The starting design is a nanobody directed at a bacterial BRCT domain-containing protein.

Target: MAGKTFVLSGALESMGRQEATEKIEALGGKVSGSVSKKTDFLLSGEKSGSKYTKAQELGIAIIDEDAFLALVTGGGFDL

Starting design: QVQLQESGGGVVGPGGSLRLACAFSGRPFSLINMAWFRQTPGEERDFVAAINTISGRTSYGDFVEGRFTITRDNAKNTVNLQMNFLKPEDTADYYCAALVLTPLLLLKVYWGQGTQVTVSS

Computed backbone of the complex, before any changes:
Amino acid sequence: MAGKTFVLSGALESMGRQEATEKIEALGGKVSGSVSKKTDFLLSGEKSGSKYTKAQELGIAIIDEDAFLALVTGGGFDL
Amino acid sequence: QVQLQESGGGVVGPGGSLRLACAFSGRPFSLINMAWFRQTPGEERDFVAAINTISGRTSYGDFVEGRFTITRDNAKNTVNLQMNFLKPEDTADYYCAALVLTPLLLLKVYWGQGTQVTVSS
């Protein structure tokens, strides 16, 4: 995750937004409030709405909760 | 569609070695990472090791302590986990996982069925 910018959208079942932000930052990532061309990933929970649509329009890769959990467990995959 | 098949599990004494293999098949698109996780009944899955399929960079869970090595065999389209100096606490189901970017730009994790490793005296 080092050097990658994330936007959180929707609600995760396993954790709140603050916990998700902390896990991303601990692995060297950054969380932004809005989707832009500088966004690397959208972390999509349930009911993601307009941020999900914006990410698709901008060609931003989208991570569902299962993939996110695998990424942050024990230091995670290297993106 | 992606399919993962683990093999190489079994029973070994303390201090022994096993080599797990994970065969990846199916297609599509970008395979980003492959990894091994393990799980004991009633507990959450633990991260064991991962390899980035482009850079070859590897990472390991803290409990590995240099005993395991993940490698990728491009010729056989497999990822291996060499496990040395096995301890009873390494007893678990070991799962292969693949991190894949789909054509719709969705980053998905696919899981294998698991292979049991048992370390007993």

Residues are numbered sequentially along each chain, not by an antibody scheme. The binder's CDR3 loop lies along the target, with Leu105 and Leu107 making backbone hydrogen bonds to target Ile62, and Lys108 forming a salt bridge with target Asp64. Binder Asn33, Ala35, Phe37, Leu99 and Val109 gather around target Phe77, while binder Asn33, Asn52 and Arg57 make polar contacts with target Asp78.

Every structure and every shift in binding here is computed rather than measured. Each trial alters the current lead, the best binder so far, beginning with this design.

Problem: Would swapping the current lead for the Asn33His + Leu107Asp variant improve predicted binding?

Solution: No, it is a large setback, and no reliable pose emerges. Leu107 normally rests against target Phe41 and Ile63, where burying a charge is probably costly. Replacing Asn33, which touches target Phe77 and Asp78, may also contribute.

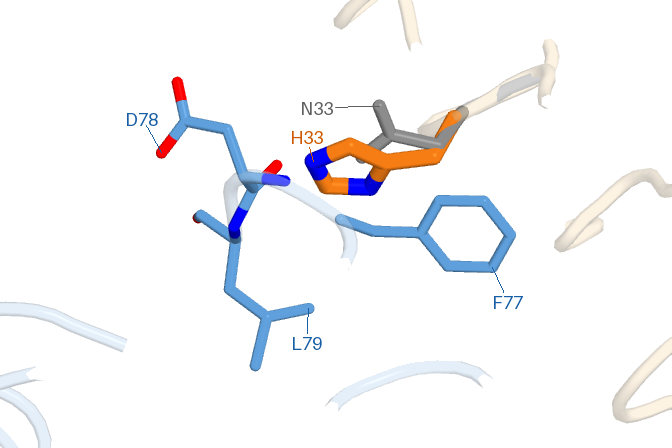
Asn33His is laid onto the earlier pose, with the old side chain gray, the new one orange, and target Phe77, Asp78 and Leu79 blue. In every panel, a dashed line is a polar contact in that particular model; the text follows the consensus of the predictions, so the two can differ.

Problem: Does Leu99Ser + Lys108Tyr undermine what the current lead already does well?

Solution: Yes, predicted binding falls sharply, and the binder cannot be placed with confidence. The changes remove both a hydrophobic partner for target Phe77 and the charge that pairs with target Asp64. Either loss could be responsible.

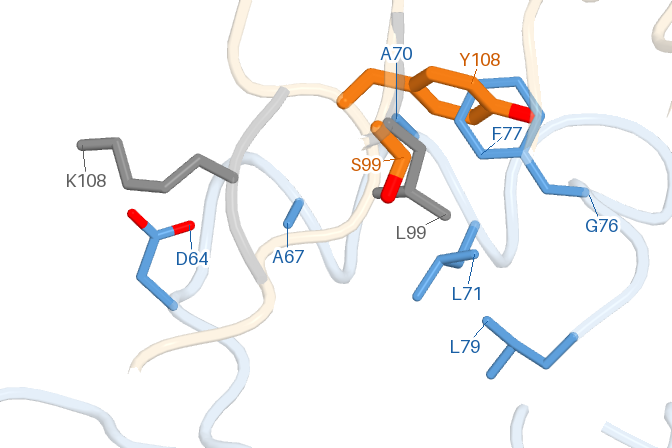
Leu99Ser + Lys108Tyr is laid onto the earlier pose, near target Asp64, Leu71 and Phe77.

Problem: Is Arg57Ser + Leu106Met likely to harm binding?

Solution: No, it is predicted to be neutral. Methionine takes over leucine's contact with target Ile62, while serine gives up the salt bridge to target Asp78. That bridge therefore seems dispensable.

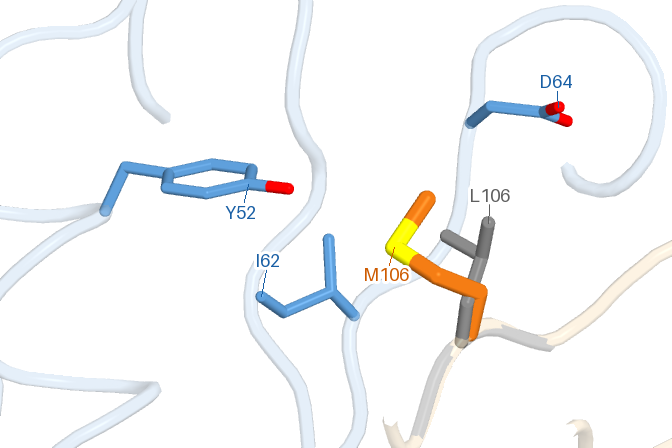
Leu106Met appears with target Tyr52, Ile62 and Asp64.

Problem: How does Leu106Phe + Leu107Phe stack up against the current lead?

Solution: It falls behind in predicted binding. The old contacts survive, with Phe106 also reaching target Tyr52 and Phe107 reaching target Ala61 and Leu79. These contacts do not explain the decline, but they show that touching more residues need not help.

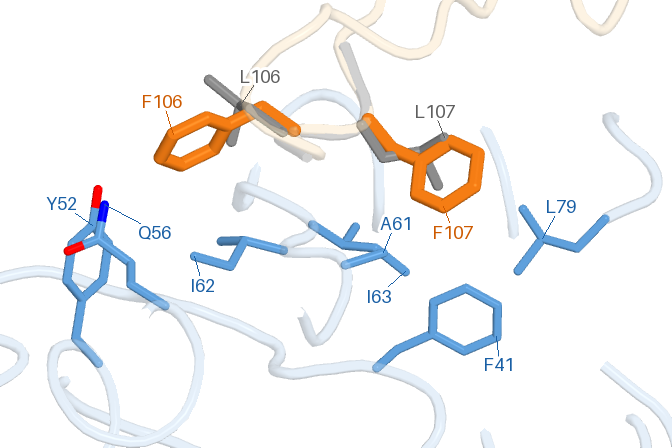
Leu106Phe + Leu107Phe is shown among target Phe41, Tyr52, Ile62 and Ile63.

Problem: Would adopting Asn33Asp give us a better binder?

Solution: No, the prediction is a lateral move. Aspartate has nearly the shape of asparagine and keeps both the contact with target Phe77 and the hydrogen bond to the backbone of target Asp78. The added charge appears tolerable.

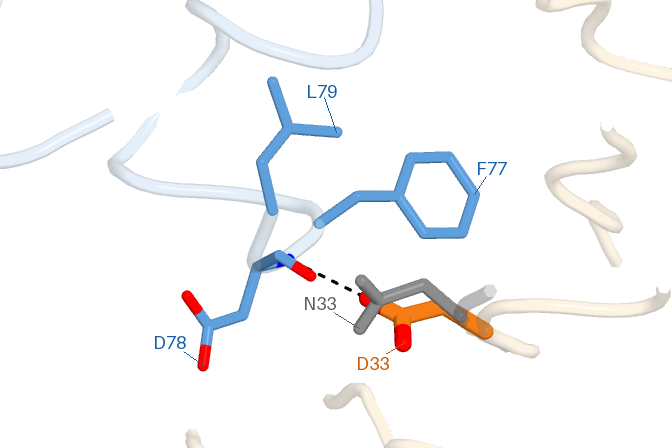
Asn33Asp sits beside target Phe77, Asp78 and Leu79.

Problem: Does Asn52Asp + Leu99Tyr undercut the current lead?

Solution: Yes, modelled binding weakens. In CDR2, position 52 loses its hydrogen bond to the backbone of target Asp78. Tyr99 keeps target Phe77 and adds target Ala70 and Leu71, but binder Ala35 and Phe37 leave that phenylalanine as binder Phe47 meets it. The bulkier ring may disturb the packing, though neither change is tested alone.

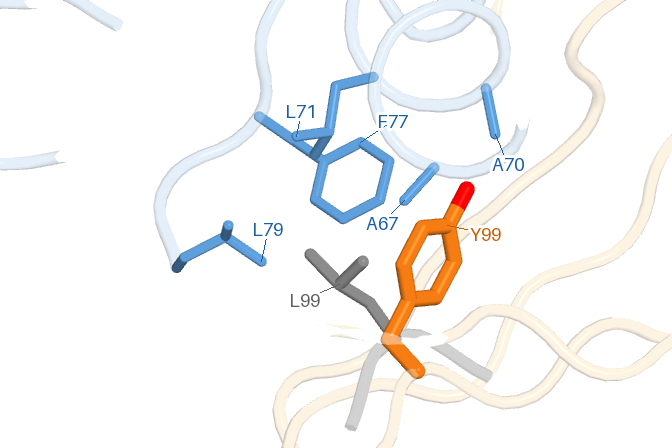
Leu99Tyr is drawn with target Ala70, Leu71 and Phe77.

Problem: Should we expect Leu105Val + Lys108Tyr to hurt binding?

Solution: Yes, the predicted harm is large, and the pose becomes uncertain. Leu105 ordinarily touches target Gly59 and bonds to the backbone of target Ile62. Both trials containing Lys108Tyr fare badly, which casts suspicion on losing the salt bridge to target Asp64 without isolating it.

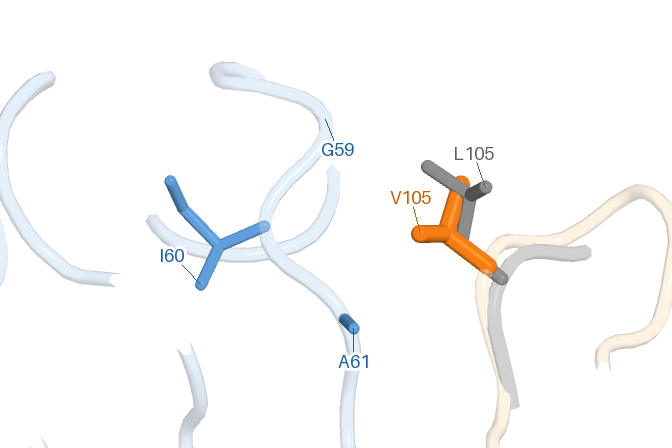
Leu105Val appears beside target Gly59, Ile60 and Ala61.

Problem: Where does Val109Tyr stand against the current lead?

Solution: It is roughly level in computed binding. This CDR3 position keeps target Ala67 and Ala70 and trades target Phe77 for Leu71. Binder Arg45 gains a salt bridge to target Asp66, while binder Ala35 and Phe37 lose target Phe77. At target Asp78, binder Asn52 gains contact as binder Asn33 loses its hydrogen bond. The gains and losses may cancel.

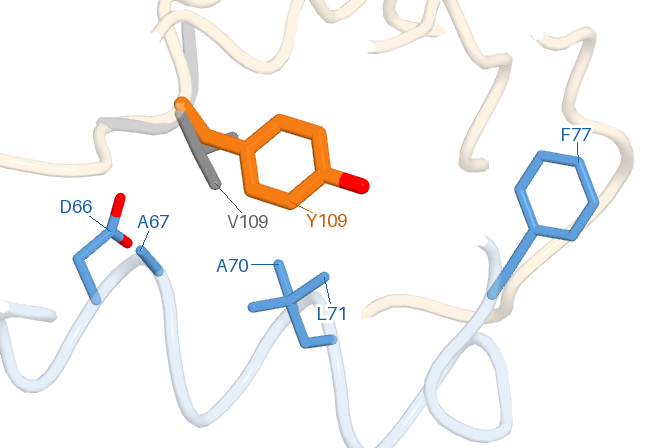
Val109Tyr is shown with target Ala67, Ala70, Leu71 and Phe77.

Problem: Would trading the current lead for Arg57His + Leu106Ile improve binding?

Solution: No, it is predicted to be a sideways step. His57 only grazes target Asp78, and Ile106 only brushes target Tyr52 and Ile62. Neither the former salt bridge nor close packing at 106 appears essential.

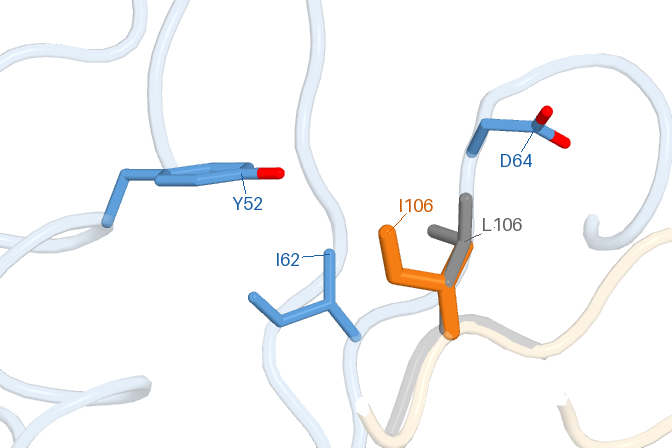
Leu106Ile is drawn near target Tyr52, Ile62 and Asp64.

Problem: Does Asn52Lys + Leu101Ser erode the current lead's strengths?

Solution: Yes, predicted binding declines. Lys52 keeps the hydrogen bond to the backbone of target Asp78, adds one to target Leu79, and forms a salt bridge with that aspartate as binder Arg57 loses its own. Ser101 gives up a faint contact with target Ala61. The contacts offer no clear explanation.

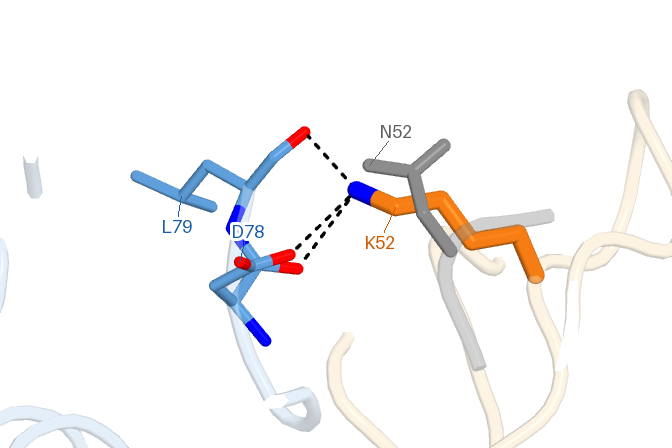
Asn52Lys appears with target Asp78 and Leu79.

Problem: Is Leu99Gln likely to damage binding?

Solution: Yes, the predicted damage is severe, with no dependable pose. A single change replaces the leucine against target Phe77 with a polar side chain of similar size. This suggests that position 99 needs hydrophobic character, consistent with the earlier serine variant.

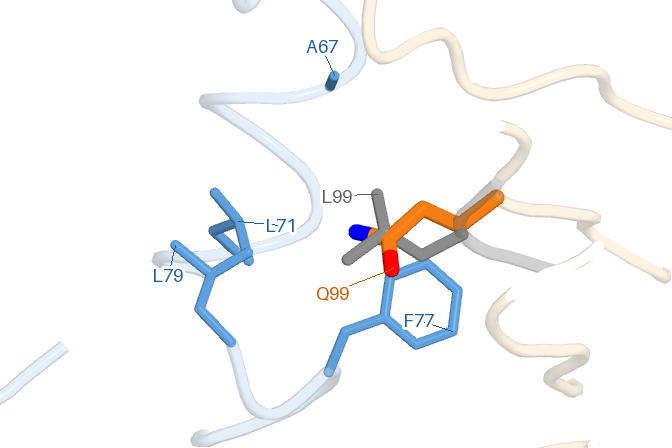
Leu99Gln is shown among target Ala67, Leu71, Phe77 and Leu79.

Problem: How does Ser59Lys compare with the current lead?

Solution: The two are about even in modelled binding. This CDR2 serine scarcely reaches target Gly76, whereas lysine hydrogen-bonds to the backbone of target Gly75. The new bond may only repay the cost of shedding water and restraining a flexible side chain.

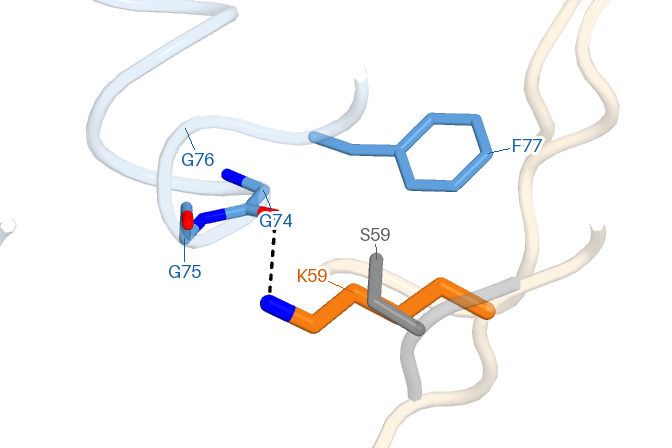
Ser59Lys lies near target Gly74, Gly75 and Gly76.

Problem: Would switching to Leu107Ile improve on the current lead?

Solution: Yes, predicted binding improves, and this variant becomes the current lead. Isoleucine retains target Phe41 and Ile63 and the backbone bond to target Ile62, and adds target Ala61. Binder Val109 also gains target Asp66. Branching close to the backbone favors an extended chain, which may suit this strand-like pairing.

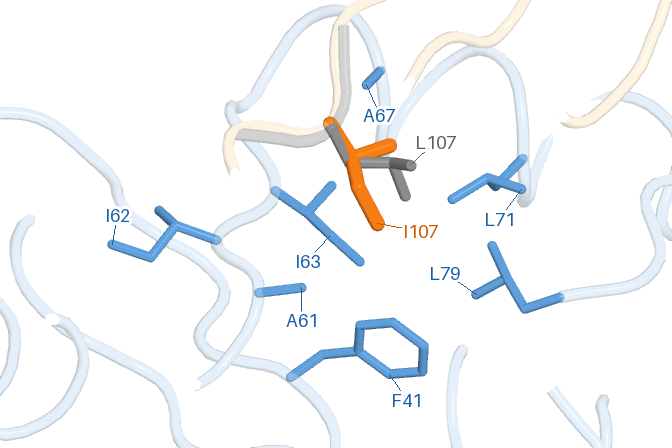
Leu107Ile is drawn with target Phe41, Ala61, Ile62 and Ile63.

Problem: Does Leu106Ile + Ile107Arg undermine the current lead?

Solution: Yes, computed binding drops steeply, and no trustworthy pose remains. Leu106Ile, beside target Ile62, is tolerated in an earlier pairing. The likelier culprit is arginine, which brings a long, charged side chain to the nonpolar patch of target Phe41, Ala61 and Ile63.

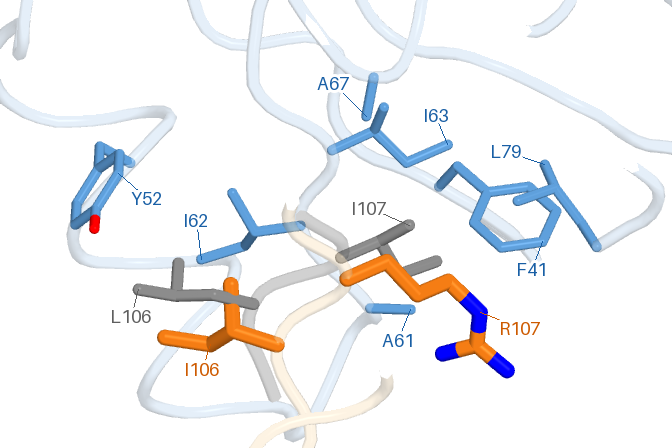
Leu106Ile + Ile107Arg appears with target Phe41, Tyr52, Ile62 and Ile63.

Problem: Is Ile32Leu + Leu99Ile likely to be harmful?

Solution: No, it is predicted to benefit binding, and both changes join Leu107Ile in the current lead. Leu99, which by this stage rests on target Leu71, gives way to an isoleucine against target Phe77. In CDR1, position 32 loses a glancing contact with target Asp78. Binder Ile107 gains a backbone hydrogen bond to target Asp64, while binder Ala35 leaves target Phe77. A better fit at 99 is plausible, but the two changes cannot be separated.

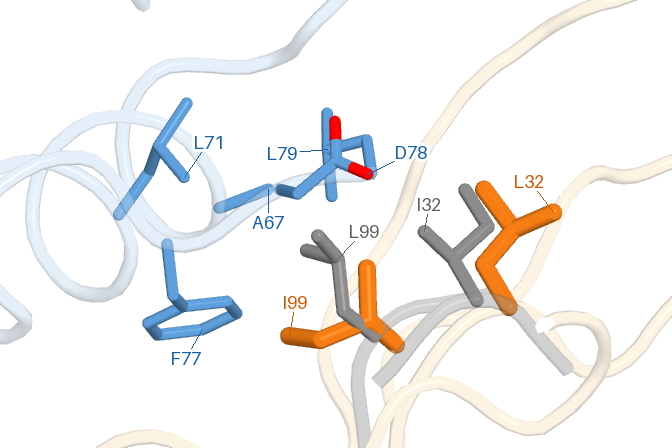
Ile32Leu + Leu99Ile is shown with target Leu71, Phe77 and Asp78.

Problem: How does Asn33Ile + Val100Ala fare against the current lead?

Solution: It trails in predicted binding. Ile33 still touches target Phe77 but loses the hydrogen bond to the backbone of target Asp78. That may matter, although the Val109Tyr variant loses the same bond without net cost. Position 100 has no lasting target contact either way, but could influence the loop's shape.

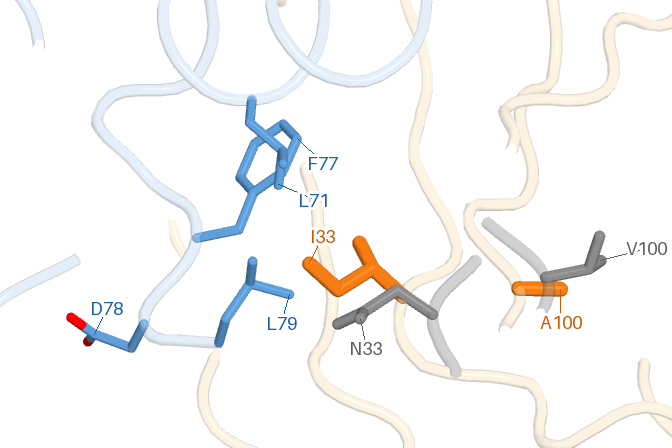
Asn33Ile + Val100Ala is drawn with target Phe77, Asp78 and Leu79.

Problem: Would replacing the current lead with the Asn52Tyr variant improve binding?

Solution: No, the prediction is a setback. Tyrosine lies against target Phe77 and Asp78, but positions 52 and 33 both lose their hydrogen bonds to the latter's backbone. Binder Ala50 and Ile99 also lose target Phe77, suggesting that the ring crowds its neighbors.

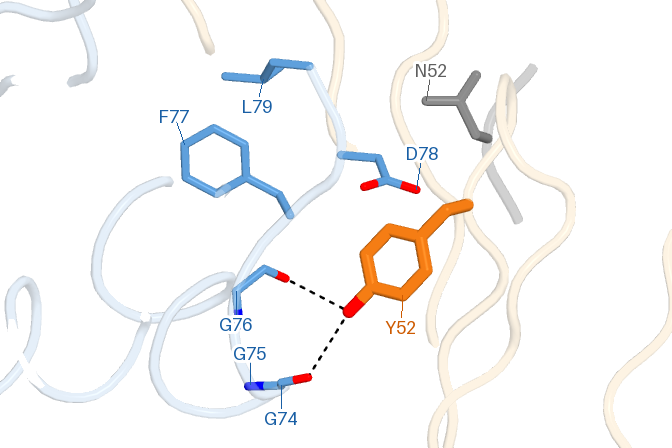
Asn52Tyr appears beside target Gly76, Phe77 and Asp78.

Problem: Does Ile107Leu undercut what the current lead does well?

Solution: Yes, predicted binding is far worse. Restoring leucine keeps target Ile63 and the backbone bond to target Ile62, and adds target Leu79. However, it loses target Phe41 and Ala61 and the backbone bond to target Asp64. Since the two side chains are isomers, the preference probably comes from shape.

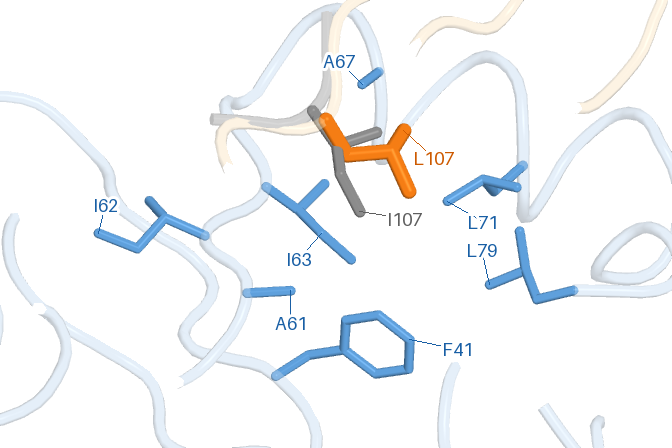
Ile107Leu is shown among target Phe41, Ala61, Ile63 and Leu79.

The best design overall carries Ile32Leu + Leu99Ile + Leu107Ile. Its predicted binding is far better than the starting design's, and its interface is modelled with moderate confidence.

Final design: QVQLQESGGGVVGPGGSLRLACAFSGRPFSLLNMAWFRQTPGEERDFVAAINTISGRTSYGDFVEGRFTITRDNAKNTVNLQMNFLKPEDTADYYCAAIVLTPLLLIKVYWGQGTQVTVSS

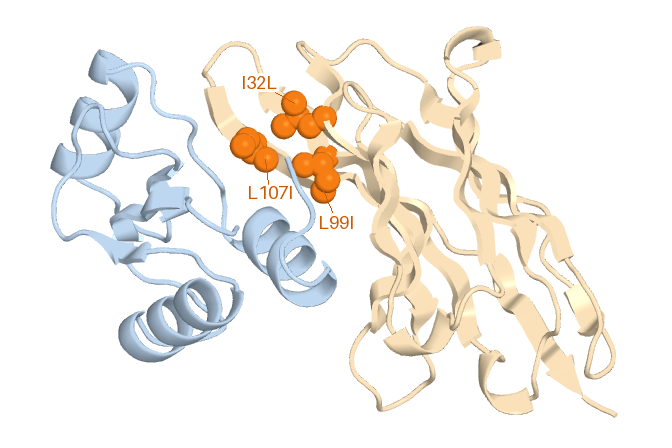
The whole final complex shows the target in pale blue, the binder in pale orange, and the side chains changed by Ile32Leu + Leu99Ile + Leu107Ile as orange spheres.

What, then, does this target want from a binder? The predictions favor a CDR3 whose backbone pairs with target Ile62 and Asp64, with isoleucine at binder position 107 against target Phe41, Ala61 and Ile63. They also favor an aliphatic side chain at binder position 99 facing target Phe77, isoleucine in the best design. Small polar side chains suit the backbone of target Asp78: asparagine at binder position 52, and asparagine or aspartate at 33. Binder Lys108 is worth keeping opposite target Asp64, though the evidence comes only from paired changes.

Binder positions 57, 59, 106 and 109 accept some substitutions without predicted gain. The predictions argue against polar side chains at 99, leucine at 107 and a bulky ring at 52. Less directly, through paired changes, they also discourage charge at 52 or 107 and aromatic rings at 99 or 107.